The starting design is a nanobody that sits against a set of strands and neighbouring loops on an N-acetyltransferase from Pedobacter, making most of its contacts through CDR3.

Target: MIEVRFENNIAPVAFNLYDGGSKIGEMIVEITDGNLKVYHTEIDENQEGKGYAKKLMDAMINHCRTESLKVIPLCTYVALQFKRHPDVYNDIWNKDIKPSF

Starting nanobody: QVQLVESGGGLAQAGGSLRLSCAASGRTSYLKVSAWFRQPPGKEREFVAAGIWSDGSTYYADSVKGRFTISRDNAKNTVYLQMNSLKPEDTAVYYCAAGFPEDPDSERGYFYWGQGTQVTVSS

This is the structural model for those sequences.
């Protein structure tokens, strides 16, 4: 069973993707001052190409919309999704903060 | 799920060299930035060097520029710190760190840390 859990009681704070009891992906985040920074998105190499990064993205977006957070896309995957689909994500994309490198 | 293990520390004479290794295991293919920090006796942990592996950029503390070199062996999932022209003030516990920092010389965003390896430089 594929599920995403938001786990904020152990560092790093993350949306973690599970297949049964096995963690197969993660989206590492930090929440401060009404913003959610996405530092990293990864799916285990043997699980790529199955739409799992989108499952992490959708869970994160739903959380941010529910909690009235804006998203700072410091990771490449989320930044690319925002650029490709601005009509979908414009309500939550914080464009005022850019990665240092 | 990333584990970092330092090795290569020990005793050196001033003017000598050491090479530290940081072996990474777990989900290592996505590590964007690797770094070395050090904690001298009785002092706060301080930045030494960082490598940004997507573009090859490196950053060094002023106190180690020209003497220390950070590098990586992708095949071995290992990051190195080559320390040349060692000085007694380089005496510290050296930590490797990895993650996704906003600034390479700040501990913020380095989510994975090793246990540290002692380097002692005698005069």

Numbering is sequential along each chain and follows no antibody scheme. In CDR1, Arg27 forms a salt bridge with target Asp44. In CDR3, Phe100 and Phe111 rest on the surface around target Tyr39, while Glu102 pairs with target Lys37. All three CDRs gather around the target's terminal Phe101. Every structure and outcome here is computed, and none has been tested by experiment.

The first mutant is Y30S, and computed binding goes up. In CDR1, Tyr30 hydrogen bonds to target Glu26 and lies against target His40 and Glu42. Serine keeps the packing but bonds to Glu42 instead, suggesting that a small hydroxyl suits this polar patch. Y30S enters the parent sequence, the best design so far, on which each new mutant is built.

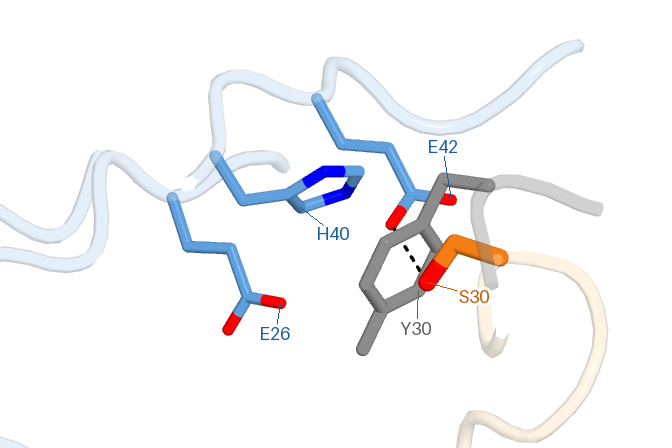
Y30S, with the old side chain in gray, the new one in orange, and target Glu26, His40 and Glu42 in blue. Throughout, dashed lines are the polar contacts of just the one model drawn; a bond that most other predictions lack is treated as absent in the text.

With G109D, computed binding drops sharply. Gly109 of CDR3 only grazes target Tyr39, yet the mutant cannot be placed reliably on the target. There may be no room here for a side chain, or the loop may need glycine's flexibility.

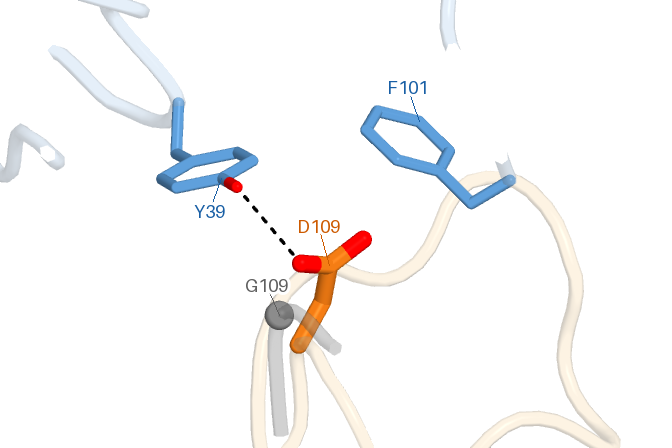
G109D beside target Tyr39 and Phe101.

S30E is expected to hurt. The serine's hydrogen bond to target Glu42 gives way to a negative charge close to target Glu26 and Glu42, so repulsion is a likely cause. Binder Glu102 also loses a hydrogen bond to target Tyr39.

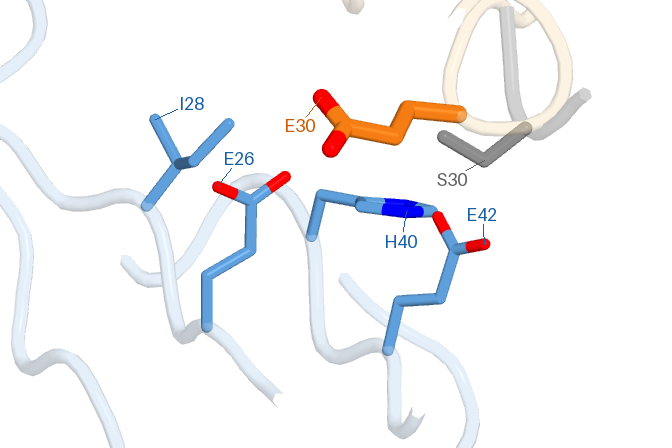
S30E with target Glu26, Ile28, His40 and Glu42.

D103N+F111E sends computed binding far down. In the parent sequence, Asp103 hydrogen bonds to target Ser100, and Phe111 covers target Pro12, Ile28 and Tyr39. The mutant has no dependable binding mode. Burying a charge on that hydrophobic patch is probably costly, though the two effects cannot be separated.

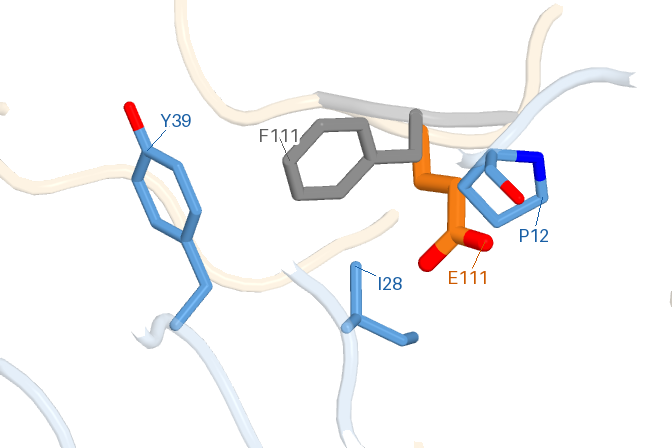
F111E overlaid on the earlier design's pose, near target Pro12, Ile28 and Tyr39.

S30A+Y112E is expected to hurt badly, and no convincing complex emerges. Alanine lacks the hydroxyl that bonds to target Glu42, while glutamate replaces a CDR3 ring resting on target Pro12. Either loss could matter.

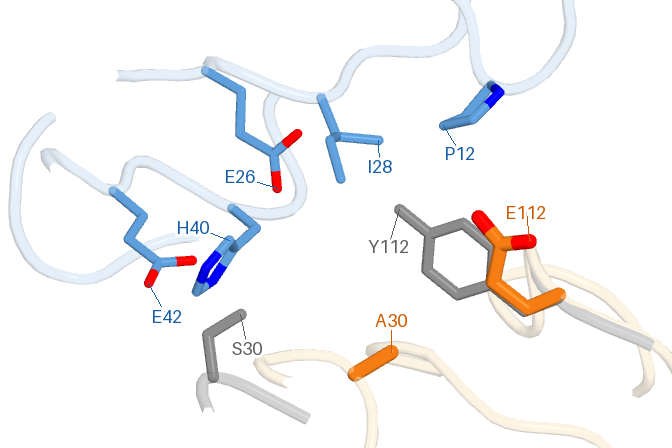
S30A+Y112E overlaid on the earlier design's pose, with target Pro12, His40 and Glu42.

Computed binding goes down with P101A. Binder Pro101 brushes target Phe101, whereas alanine makes no lasting contact. Since the original contact is so light, proline may serve mainly to hold CDR3 in shape.

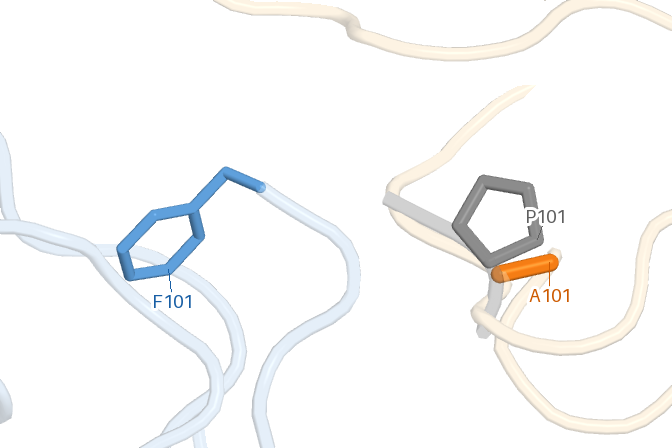
P101A next to target Phe101.

For F111M, computed binding falls steeply. Methionine is hydrophobic, like the ring it replaces on target Pro12, Ile28 and Tyr39, but the mutant finds no well-defined position. Hydrophobicity alone seems insufficient, and a long, flexible chain may fit this patch poorly.

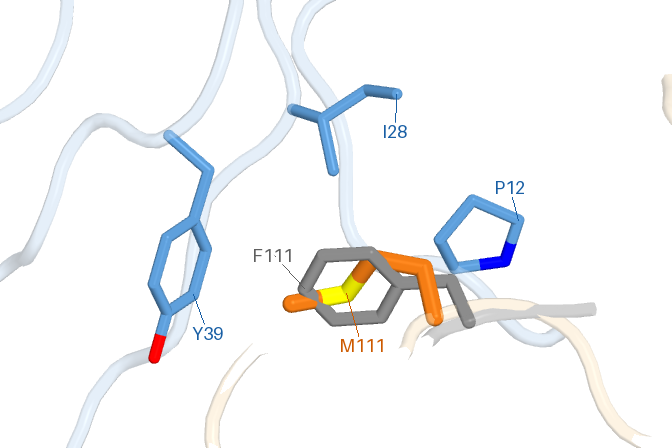
F111M with target Pro12, Ile28 and Tyr39.

P101I is expected to hurt greatly. Proline's glancing contact with target Phe101 gives way to a complex too uncertain to interpret. Like alanine, isoleucine removes the backbone constraint, and its branched bulk may disturb the loop further.

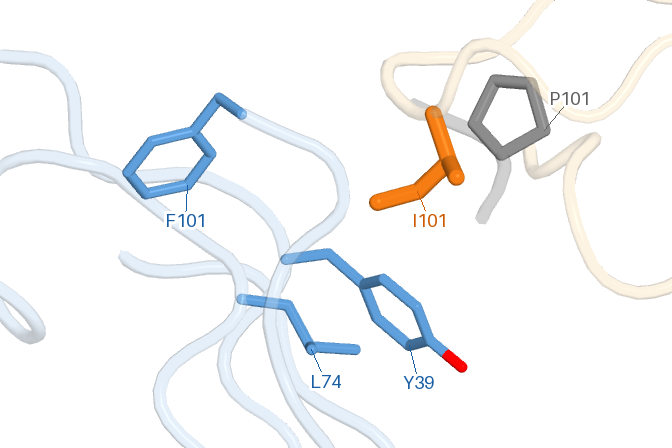
P101I among target Tyr39, Leu74 and Phe101.

P101A+R108Y takes computed binding a long way down and leaves the binder's placement unresolved. Along with the proline, CDR3 gives up the arginine that forms a salt bridge with target Glu30. Because P101A alone is milder, R108Y appears to add damage.

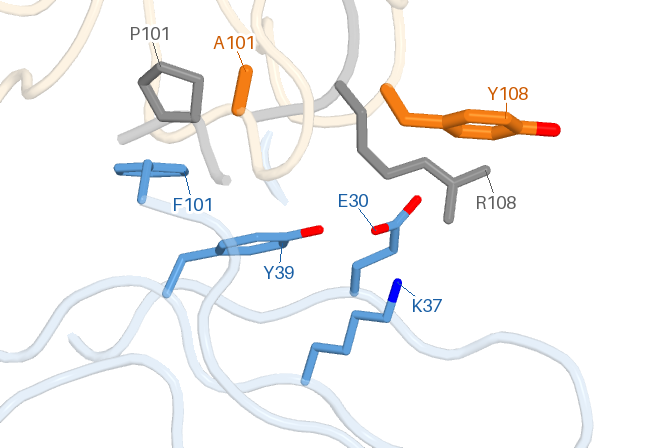
P101A+R108Y with target Glu30, Lys37, Tyr39 and Phe101.

V33G+P104S is expected to help, and both substitutions join the parent sequence. Position 33 in CDR1 has no stable target contact just before or after the change, and Ser104 in CDR3 lies against target Phe101 as proline does. Binder Tyr59 now reaches that ring too, while binder Asp103 loses its hydrogen bond to target Ser100. The loops may be resettling around the ring, but neither substitution can be credited alone.

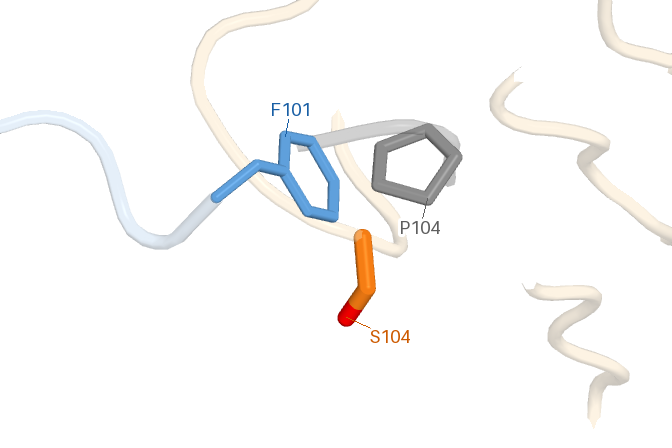
P104S beside target Phe101.

E102L lowers computed binding. Leucine still touches target Leu74 and keeps the backbone hydrogen bond with target Ser100, but it cannot form glutamate's salt bridge to target Lys37 or hydrogen bond to target Tyr39. Nonpolar packing apparently does not make up for the carboxylate.

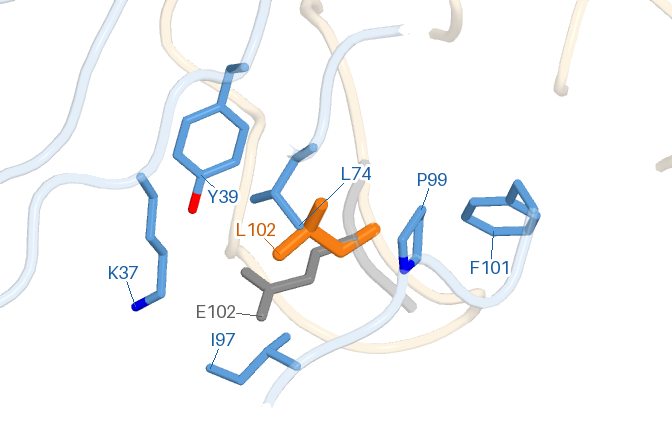
E102L with target Lys37, Tyr39 and Leu74.

With E102G+S104A, computed binding plunges. Gly102 retains only a faint touch on target Ser100, and Ala104 leaves target Phe101, as do binder Lys32, Ile52 and Tyr59. A salt bridge gained between binder Arg108 and target Glu30 seems too little to offset such broad losses.

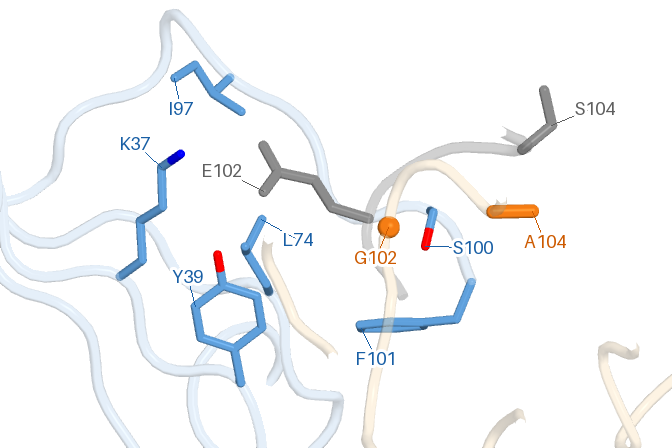
E102G+S104A with target Lys37, Tyr39, Ser100 and Phe101.

S54E+F111V raises computed binding, and the pair is carried into the parent sequence. Position 54 in CDR2 makes no persistent contact as either residue, while Val111 keeps the packing on target Pro12, Ile28 and Tyr39. Compact, branched valine may fit where methionine does not. Elsewhere, binder Arg108 no longer sits close to the like charge of target Lys37, and binder Glu102 gains packing on Tyr39 but approaches target Glu30. Binder Ser30 trades its bond to target Glu42 for contact with target His40. These mixed shifts do not show which substitution helps.

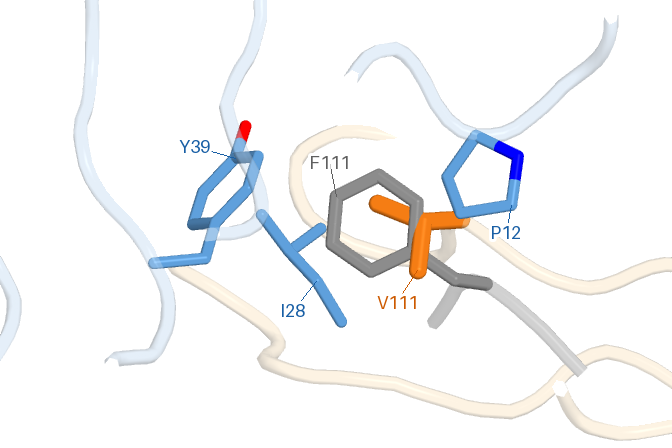
F111V against target Pro12, Ile28 and Tyr39.

R27K+K32Y, both in CDR1, is expected to hurt severely. Lys27 keeps the salt bridge to target Asp44 and adds another to target Glu42, and position 32 has no regular contact before or after. Binder Val111 does lose touch with target Ile28, but the contacts do not readily explain so large a fall.

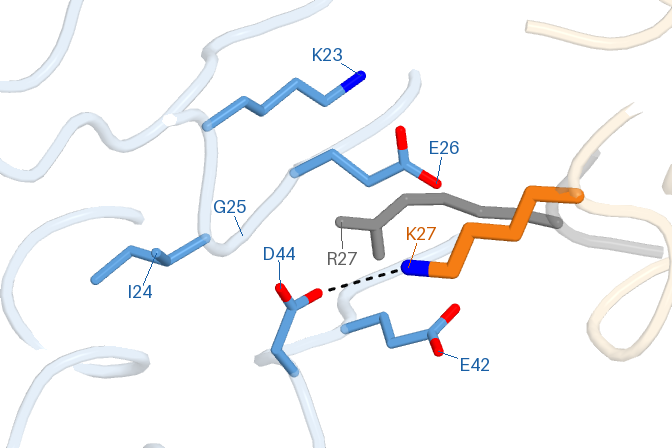
R27K near target Glu26, Glu42 and Asp44.

Computed binding goes far down with E102Q+D103E. Gln102 stays against target Tyr39 and Leu74 but loses the salt bridge to target Lys37 and the hydrogen bond to Tyr39, and binder Arg108 again lies near that lysine. Position 103 only skims target Ser100 and Phe101 either way. As with E102L, the lost charge is a plausible cause, although D103E may contribute.

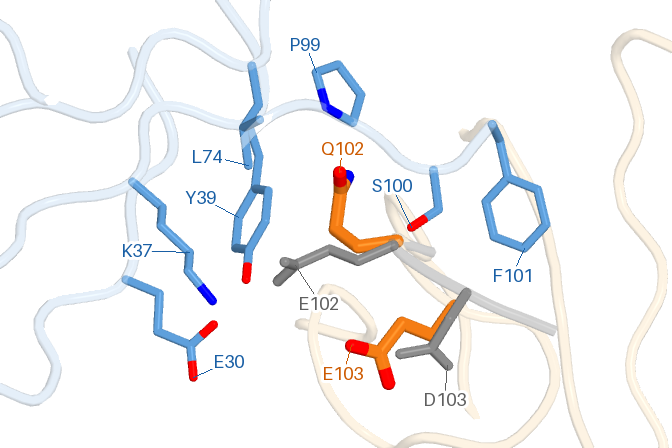
E102Q+D103E with target Lys37, Tyr39, Leu74 and Ser100.

D103F+R108Y brings a large drop in computed binding. Both original residues now touch the target only lightly, Asp103 at target Ser100 and Phe101, and Arg108 at target Lys37 and Tyr39. The mutant yields no trustworthy complex, perhaps because replacing two charges with aromatic rings reshapes CDR3.

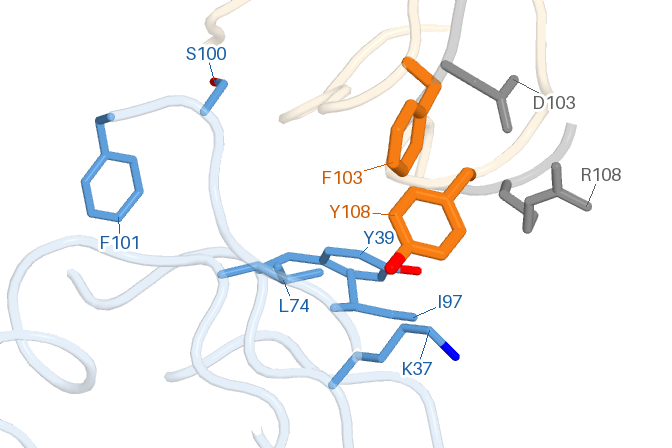
D103F+R108Y with target Lys37, Tyr39, Ser100 and Phe101.

R27N+F100N is expected to hurt a great deal, with no clear docking arrangement. It removes both the charge that pairs with target Asp44 and the ring that covers target Ile28, Tyr39 and His40. A short, neutral amide probably fills neither role, though the share of each is unknown.

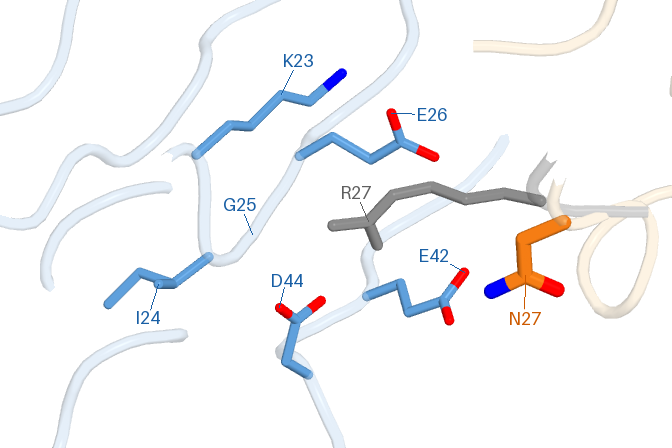
R27N overlaid on the earlier design's pose, near target Glu26, Glu42 and Asp44.

The best design overall is Y30S+V33G+S54E+P104S+F111V, with a confidently modelled interface and predicted binding far above that of the start.

Final nanobody: QVQLVESGGGLAQAGGSLRLSCAASGRTSSLKGSAWFRQPPGKEREFVAAGIWEDGSTYYADSVKGRFTISRDNAKNTVYLQMNSLKPEDTAVYYCAAGFPEDSDSERGYVYWGQGTQVTVSS

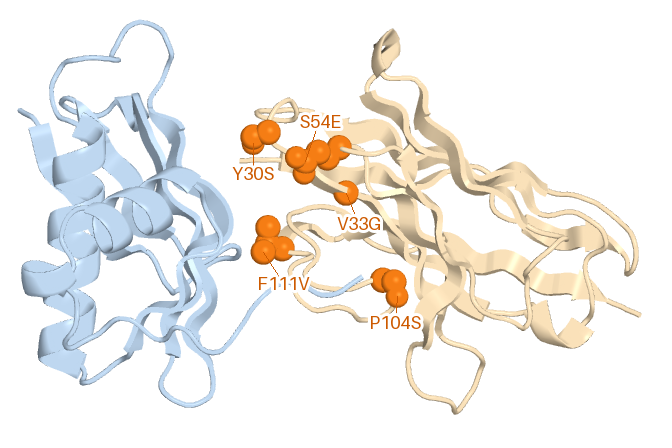
The whole final complex, with the target in pale blue, the binder in pale orange, and side chains that differ from the start as orange spheres.

The predictions favor a binder whose CDR3 covers target Pro12, Ile28 and Tyr39 with well-fitted hydrophobic side chains: Phe100, Tyr112, and valine or phenylalanine at 111. Beside these they favor glutamate at 102, to engage target Lys37 and Tyr39. Pro101 and Gly109, whose backbone bonds to Tyr39 in the final model, seem to preserve the loop's fit. In CDR1, the preferred residues are arginine at 27, facing target Asp44, and a small, neutral serine at 30, which ends up hydrogen bonded to target His40. Binder Ile52, Tyr59 and Pro101 supply a nonpolar seat for target Phe101.

The predictions disfavor acidic residues at binder positions 30 and 109, methionine at 111, and any tested replacement of Pro101 or Glu102. Acids at 111 or 112 and aromatic rings at 103 or 108 also look unfavorable, although that evidence comes only from paired substitutions.